The starting design is a 75-residue, three-helix minibinder against the RNA polymerase sigma-24 subunit (ECF subfamily) from Chlorobium.

Target sequence: MTAKKREPMDLLDEIYSLGFWMTGSLKKTNELVYRTYQKLDSSASEIRVIKTFRDVYYDLFSLDDVTCREKASCFPDENLLVLLRQQETDRKMSVLFSEICGLKHRAISMIIGKPLDTVRLMLSSGRKSIADGLLVILTWIEPSLII

Starting binder sequence: SEEARRRQRAVEQVADEHPEFRPALDELARDLRRILREYGGDPAELRRRAVDVLEKNMSPLLKYGPPIVAAYEAQ

Folding the sequences together gives this model.
Amino acid sequence: MTAKKREPMDLLDEIYSLGFWMTGSLKKTNELVYRTYQKLDSSASEIRVIKTFRDVYYDLFSLDDVTCREKASCFPDENLLVLLRQQETDRKMSVLFSEICGLKHRAISMIIGKPLDTVRLMLSSGRKSIADGLLVILTWIEPSLII
Amino acid sequence: SEEARRRQRAVEQVADEHPEFRPALDELARDLRRILREYGGDPAELRRRAVDVLEKNMSPLLKYGPPIVAAYEAQ
């Protein structure tokens, strides 16, 4: 590798924003960012930092979805429910990785472990779901927007 | 209302601290006002058009949303 390397802490603003939009909580974001950087040394690449963020996110929060667990007895295939959950989370992450971190499709493919064609579909479909989550901030910009 | 003013102060504080955000904020505000002027009374259509505005200009809110919330909570 001959490319100039950003230090892992140069990505702190990006990782913090990722945490906020994945969790909706400044408190959860602080925990997520802290634990992400605990697992990194100064030699980590940008892709390694972002992959570590994803790994820590799943460690902290994938088992905390009470709705999914409480609904498990109603679904005939619990492995299918878990898989659909992960696809929804990765779709959201792929858009955030692109929009916040500027990652190209190939880098997103490496981090998430999905083919490029799948990443293209995730990015196109995931933009709508992220936009739904941002509507609250729009009402802060324009108070007359009643939702 | 007082809550609306608190929210707007947070947005303005971030735009003051980050001048590069101001043009994107102004564009978003203009687009939202246009949607409101054209609003025909269907809430689902209003929401859909607001989502379309976000899709066109999502990156600034993703970048500056967390500081805005932090500024709001610090008040």
């Amino acid at each position: 590798m001959t490319a100039k390397k950003r230090e892992p802490m140069d990505l702190l603003d990006e990782i913090y924003s990722l945490g906020f939009w994945m969790t909706g909580s400044l408190k959860k974001t602080n925990e997520l960012v802290y634990r992400t950087y605990q697992k990194l040394d100064s030699s980590a690449s940008e892709i390694r930092v972002i992959k570590t963020f994803r790994d820590v996110y799943y460690d902290l929060f994938s088992l905390d979805d009470v709705t999914c667990r409480e609904k498990a007895s109603c679904f005939p295939d619990e492995n299918l429910l878990v898989l659909l959950r992960q696809q929804e989370t990765d779709r959201k992450m792929s858009v955030l990785f692109s929009e916040i971190c500027g990652l190209k499709h190939r880098a997103i493919s490496m981090i998430i472990g999905k083919p490029l064609d799948t990443v293209r579909l995730m990015l196109s479909s995931g933009r709508k779901s992220i936009a739904d989550g941002l509507l609250v901030i729009l009402t802060w910009i324009e108070p007359s927007l009643i939702i | 209302s007082e809550e609306a003013r608190r929210r707007q102060r947070a947005v303005e504080q971030v735009a003051d601290e980050h001048p590069e955000f101001r043009p994107a904020l102004d564009e978003l505000a203009r687009d939202l006002r246009r949607i409101l002027r054209e609003y025909g009374g269907d809430p689902a259509e209003l929401r859909r058009r607001a989502v379309d505005v976000l899709e066109k200009n999502m990156s600034p809110l993703l970048k500056y949303g967390p500081p805005i919330v932090a500024a709001y909570e610090a008040q």

The binder's third helix runs along target residues from Arg127 to Leu138 and reaches a helical stretch around target Phe20 and Trp21. Its first and second helices meet the target's C-terminal region, from Leu138 into the loop beginning at Glu142. All structures and binding effects described here are computed predictions, and none has been measured. Each substitution is made in the binder and judged against the incumbent, the best design so far.

## Design 1: position 11

What does p.Val11Tyr do in the first helix?

Prediction: It is expected to be damaging, so the starting design remains the incumbent. Valine rests against target Trp140, whereas tyrosine meets target Ile141 instead, and binder Gln8 loses touch with target Pro143. The large ring probably fits this space poorly.

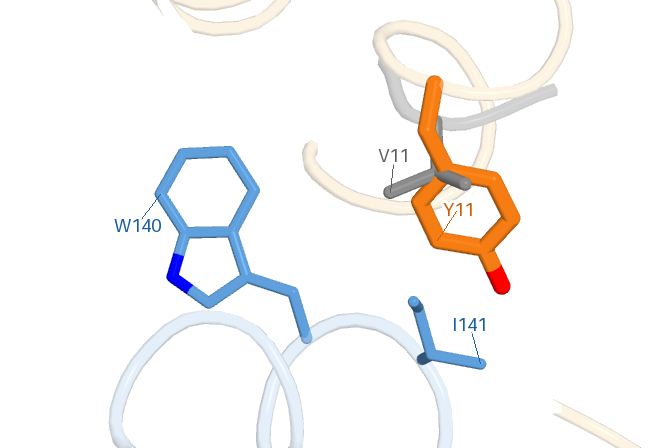
The p.Val11Tyr site, with the old side chain in gray, the new one in orange, and target Trp140 and Ile141 in blue. Here and below, any dashes link polar atoms that lie close in one sampled model; the text follows the consensus of the predictions, so the two can differ.

## Design 2: position 61

How does p.Leu61Phe fare in the third helix?

Prediction: The substitution is predicted to be tolerated, without displacing the incumbent. Leucine only grazes a hydrophobic patch on the target, while phenylalanine settles against Ile141 in that patch. Nearby, binder Leu28 gains target Leu138 and binder Leu54 loses target Ala131, among shifts that may cancel out.

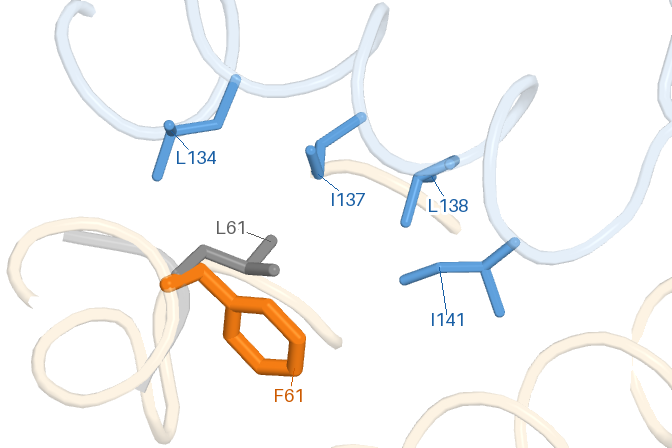
The p.Leu61Phe site beside target Leu134, Ile137, Leu138 and Ile141.

## Design 3: position 62

What follows from p.Leu62Val, one residue along?

Prediction: A damaging effect is predicted, and leucine stays. Valine keeps the backbone hydrogen bond to target Trp21 but no longer reaches target Leu96, and binder Pro66 parts from target Tyr16. The shorter side chain may leave this largely hydrophobic pocket underfilled.

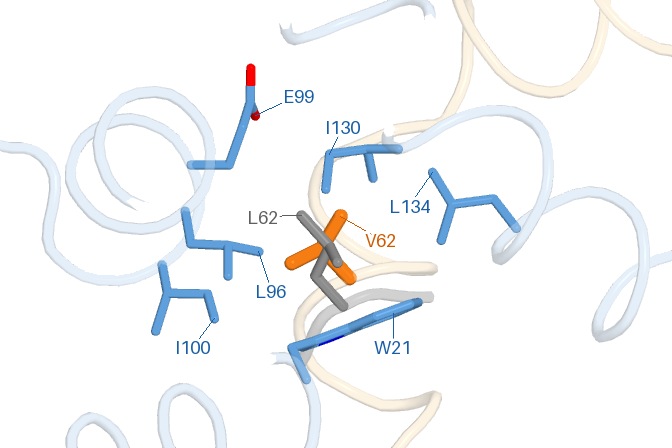
The p.Leu62Val site among target Trp21, Leu96, Glu99, Ile100, Ile130 and Leu134.

## Design 4: position 67

What is the effect of p.Pro67Lys in the third helix?

Prediction: It is predicted to be advantageous, and this design becomes the incumbent. Proline has no stable contact with the target, whereas lysine forms a salt bridge with target Asp13. Binder Lys63 also gains a backbone hydrogen bond to target Ser17, and binder Leu28 meets target Leu138 and Ile141. Both the charge pairing and the removal of a proline from a helix could contribute.

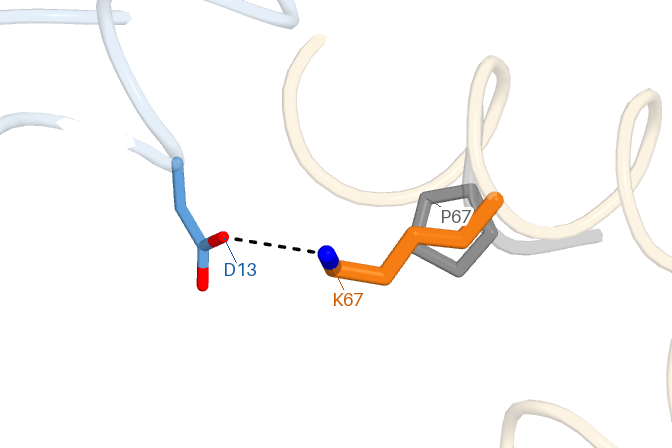
The p.Pro67Lys site with target Asp13.

## Design 5: position 54

How does the interface respond to p.Leu54Lys in the third helix?

Prediction: Lysine is expected to be tolerated, and is not carried forward. It keeps leucine's contacts with target Ala131, Leu134 and Leu135 but gives up target Leu138. The hydrocarbon part of its side chain may stand in for leucine along this nonpolar surface.

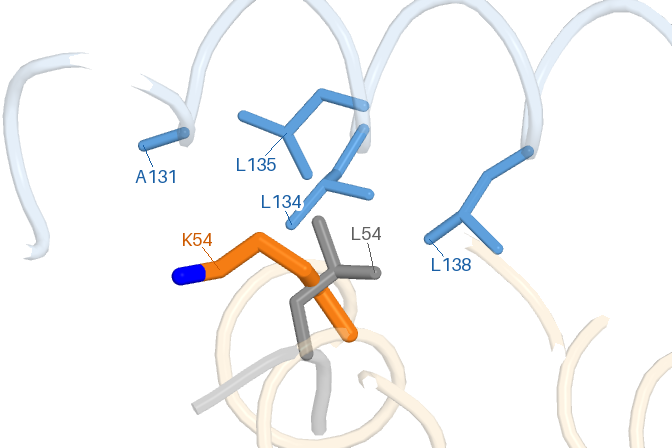
The p.Leu54Lys site against target Ala131, Leu134, Leu135 and Leu138.

## Design 6: position 62

What happens with the isomer swap p.Leu62Ile?

Prediction: The swap is predicted to be damaging, so the incumbent holds. Like valine, isoleucine misses target Leu96, and binder Ser59 loses its hydrogen bond to the backbone of target Glu99. Since the volume is unchanged, the position of the branch seems to matter.

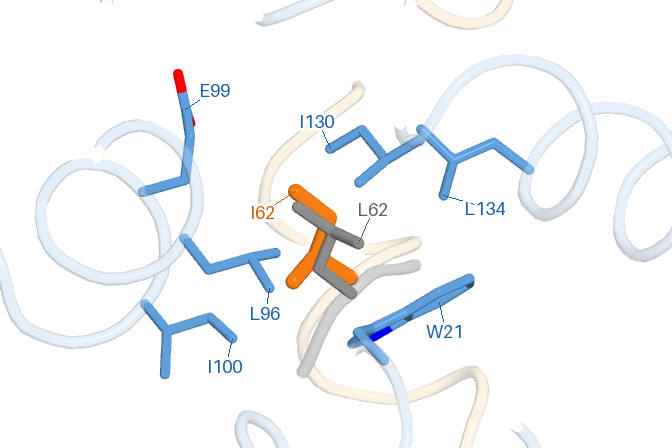
The p.Leu62Ile site with target Trp21, Leu96, Glu99, Ile100, Ile130 and Leu134.

## Design 7: position 72

Does p.Tyr72Trp matter near the end of the third helix?

Prediction: It is predicted to be tolerated, with no clear gain, and tyrosine stays. Either ring lies against target Trp140, and the larger one finds no additional partner.

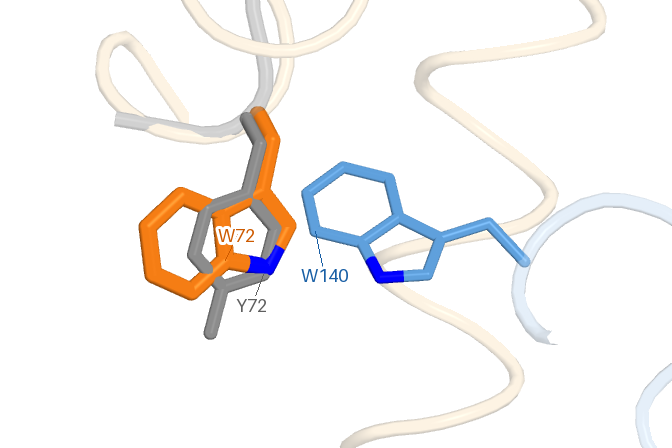
The p.Tyr72Trp site next to target Trp140.

## Design 8: position 28

What comes of p.Leu28Ile in the second helix?

Prediction: An advantageous effect is predicted, and Ile28 joins Lys67 in the incumbent. Leucine touches target Leu138 and Ile141, while isoleucine keeps only the latter. Binder Leu61 trades target Ile137 for Leu138, binder Met58 gains target Leu134, and binder Ala4 reaches target Pro143. The benefit may therefore come from how the surrounding residues settle.

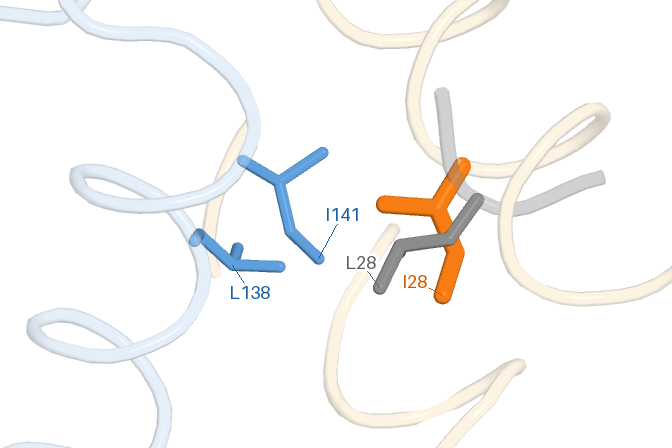
The p.Leu28Ile site beside target Leu138 and Ile141.

## Design 9: position 36

How does p.Leu36Phe fare further along the second helix?

Prediction: Phenylalanine is predicted to be damaging and is dropped. Leucine nestles against the target's loop at Glu142, Ser144 and Leu145, of which the ring retains only Leu145. Binder Leu32 and Leu46 also lose contacts with that loop, suggesting that the bulkier group disturbs its fit.

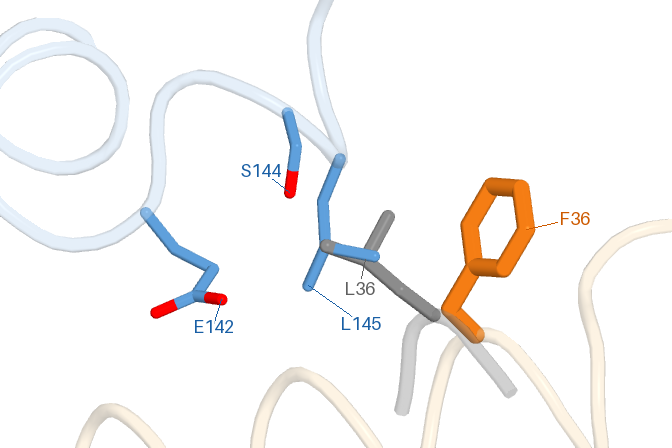
The p.Leu36Phe site with target Glu142, Ser144 and Leu145.

## Design 10: position 54

What does p.Leu54Ala do in the third helix?

Prediction: It is expected to be advantageous, giving an incumbent with Ile28, Ala54 and Lys67. Alanine touches only target Ala131, giving up target Leu134, Leu135 and Leu138. However, binder Arg47 now meets target Leu135, binder Val53 meets target Leu138, and binder Glu55 adds a salt bridge to target Arg127. A small residue may let the helix seat better than either leucine or lysine allows.

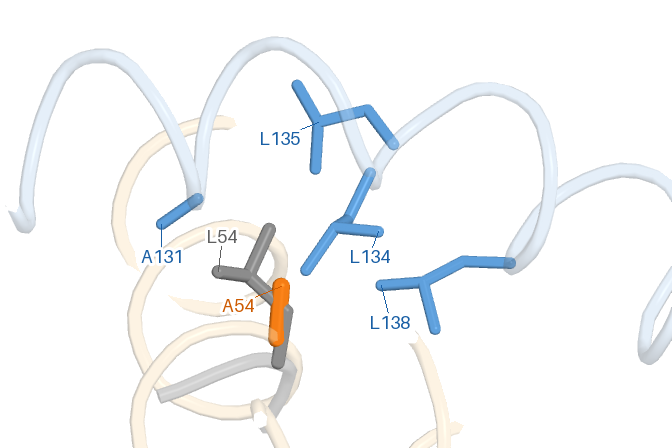
The p.Leu54Ala site against target Ala131, Leu134, Leu135 and Leu138.

## Design 11: position 62

How does the pocket respond to p.Leu62Met?

Prediction: The substitution is predicted to be damaging, and leucine remains. Methionine keeps all of leucine's partners, including target Leu96, along with the backbone hydrogen bond to target Trp21, so the contacts do not explain the result. One possibility is that its flexible chain matches the pocket's shape less well.

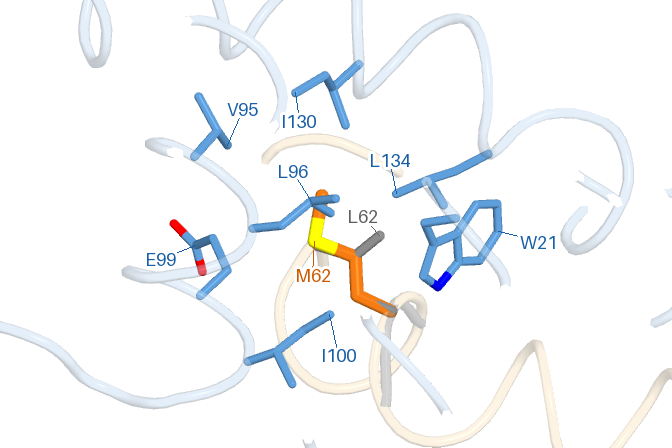
The p.Leu62Met site among target Trp21, Val95, Leu96, Glu99, Ile100, Ile130 and Leu134.

## Design 12: position 33

What follows from the charge reversal p.Arg33Asp in the second helix?

Prediction: The reversal is predicted to be tolerated, leaving the incumbent in place. Arginine forms a salt bridge with target Glu142 in the starting design but only brushes it in the incumbent. Aspartate puts a negative charge near that glutamate, apparently at little cost, perhaps because water screens the repulsion.

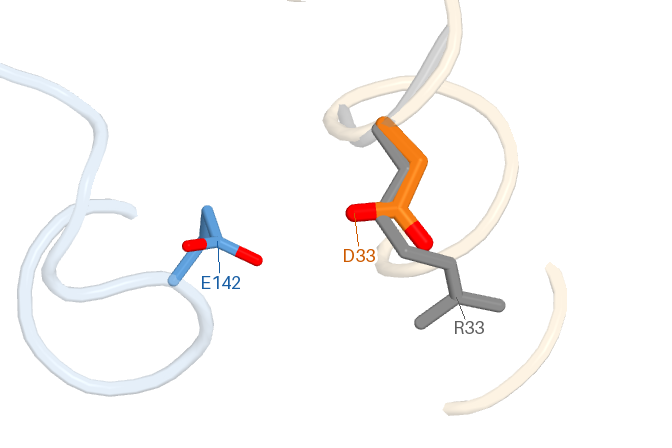
The p.Arg33Asp site near target Glu142.

## Design 13: position 7

What is the effect of p.Arg7Gln in the first helix?

Prediction: Glutamine is expected to be tolerated, though it is not adopted. Both side chains lean on target Trp140 and no other contact changes, so the positive charge appears dispensable here.

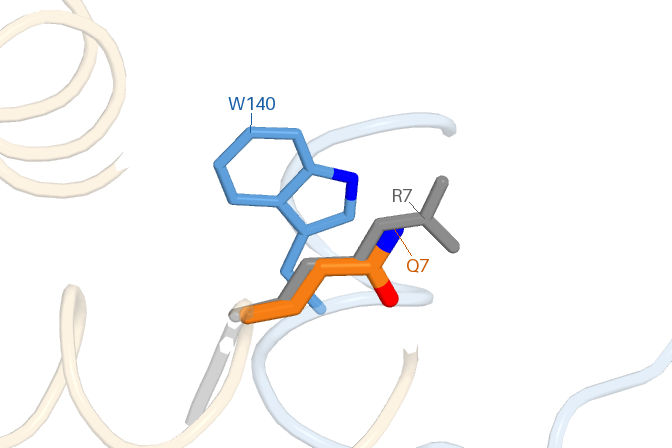
The p.Arg7Gln site beside target Trp140.

## Design 14: position 50

What happens with p.Ala50Leu in the third helix?

Prediction: The added bulk is predicted to be tolerated, and the incumbent stands. Alanine scarcely reaches the target, whereas leucine contacts target Leu145. Binder Leu46 meanwhile loses target Leu145 and Ile147, so one leucine may simply take over from another.

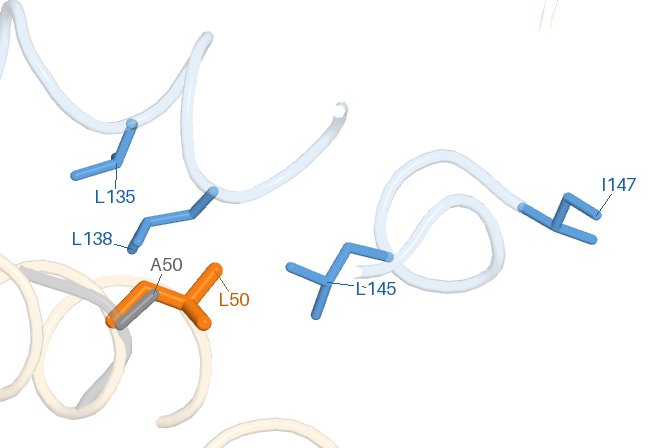
The p.Ala50Leu site with target Leu135, Leu138, Leu145 and Ile147.

## Design 15: position 61

How does p.Leu61Ile compare with the incumbent?

Prediction: It is predicted to be tolerated, ranking about level, and leucine stays. Isoleucine holds on to target Leu134 and Ile137 but releases target Leu138, which binder Ala54 picks up. Together with the phenylalanine result, this suggests that the site accepts several hydrophobic shapes.

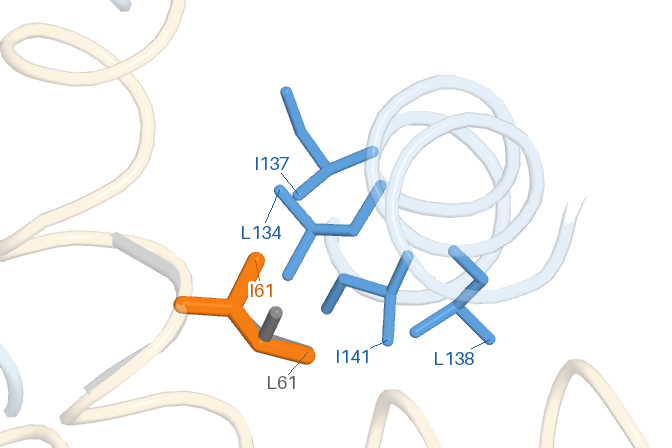
The p.Leu61Ile site beside target Leu134, Ile137, Leu138 and Ile141.

## Design 16: position 72

What comes of removing a ring with p.Tyr72Val?

Prediction: Valine is expected to be tolerated, with no change of incumbent. It still touches target Trp140, although binder Ala4 loses target Pro143 and binder Ser59 loses a hydrogen bond to target Glu99. An aromatic side chain seems unnecessary at this position.

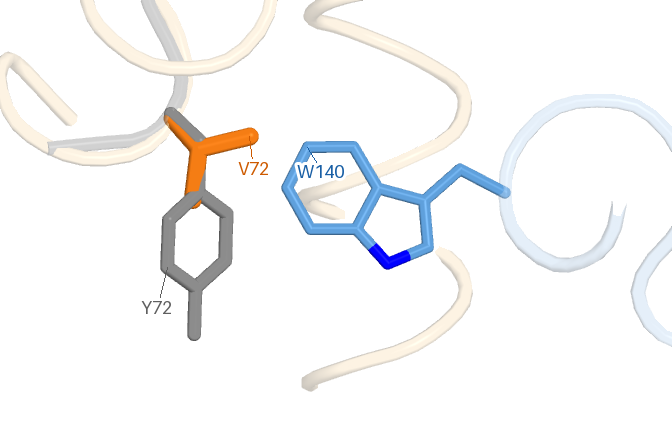
The p.Tyr72Val site next to target Trp140.

## Design 17: position 33

Does p.Arg33Met make a difference?

Prediction: It is predicted to be tolerated and is not carried forward. Methionine lies against target Glu142, which arginine only skims. Positive, negative and neutral side chains all rank alike here, implying that this contact carries little weight.

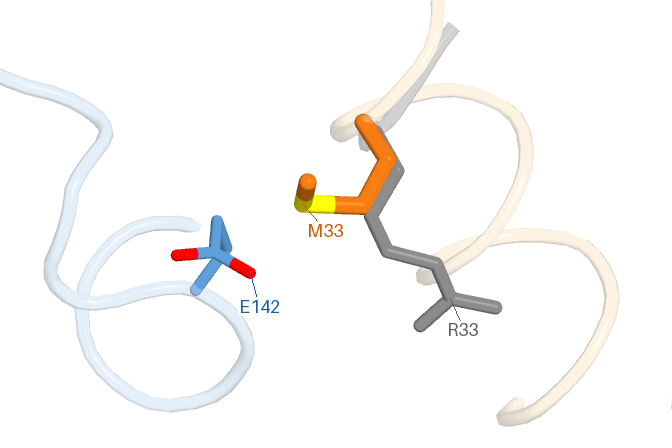
The p.Arg33Met site near target Glu142.

## Design 18: position 8

How does p.Gln8Leu fare in the first helix?

Prediction: Leucine is predicted to be tolerated, and the incumbent keeps glutamine. The contact moves from target Pro143 to target Ile141. That is a natural partner for a nonpolar side chain, but the exchange appears to be an even one.

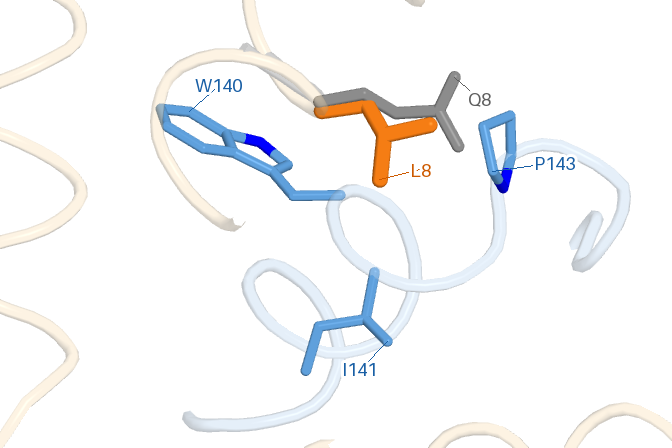
The p.Gln8Leu site with target Trp140, Ile141 and Pro143.

## Design 19: position 68

What does p.Ile68Gln do in the third helix?

Prediction: The polar residue is expected to be tolerated, without replacing the incumbent. Glutamine keeps isoleucine's contact with target Trp140 and adds target Ile137, while binder Tyr64 gains target Ile137 and Ile141. The binder's first helix loses contacts with target Ile141 and Pro143, which may offset the gains.

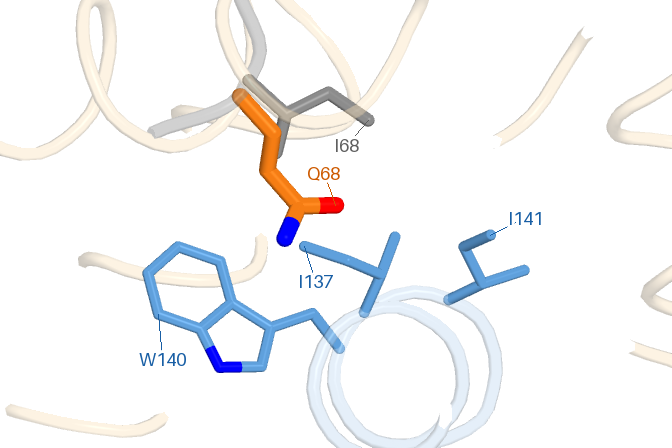
The p.Ile68Gln site beside target Ile137, Trp140 and Ile141.

## The overall best

Which design ranks highest?

Design 10, which combines p.Leu28Ile, p.Leu54Ala and p.Pro67Lys, is predicted to be far better than the start, and its interface is modelled with confidence.

Final binder sequence: SEEARRRQRAVEQVADEHPEFRPALDEIARDLRRILREYGGDPAELRRRAVDVAEKNMSPLLKYGPKIVAAYEAQ

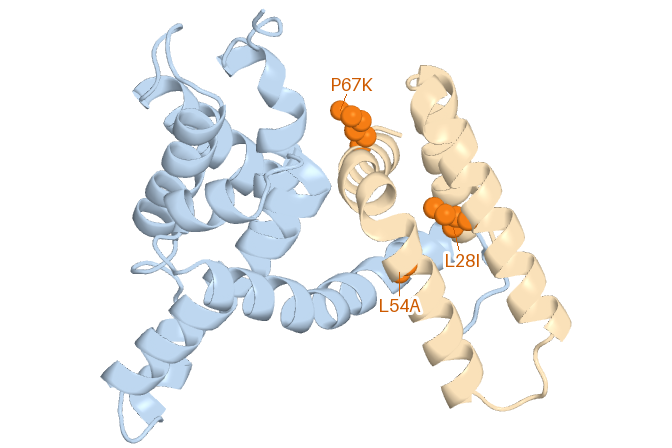
The whole final complex, with the target in pale blue, the binder in pale orange and the side chains that differ from the start as orange spheres.

## What the predictions favor

What does this target want from a binder?

The predictions favor a largely hydrophobic interface carried by the third helix. Binder Leu62 occupies the pocket lined by target Trp21, Leu96, Ile100 and Leu134, flanked by binder Met58 and Pro66. Binder Arg47 pairs with target Asp132, and binder Glu55 with target Arg127 and Lys128, although no substitution tests these salt bridges. At binder position 67, a lysine that reaches target Asp13 is preferred to proline.

Shape appears to count for more than bulk. The favored binder has a small residue at position 54, isoleucine at 28 against target Ile141, leucine at 36 against the target's terminal loop, and valine at 11 beside target Trp140. Binder positions 7, 8, 33, 50, 61, 68 and 72 accept the alternatives tried, with no clear gain. The predictions argue against tyrosine at 11, phenylalanine at 36, and replacing Leu62 even with such close relatives as valine, isoleucine or methionine.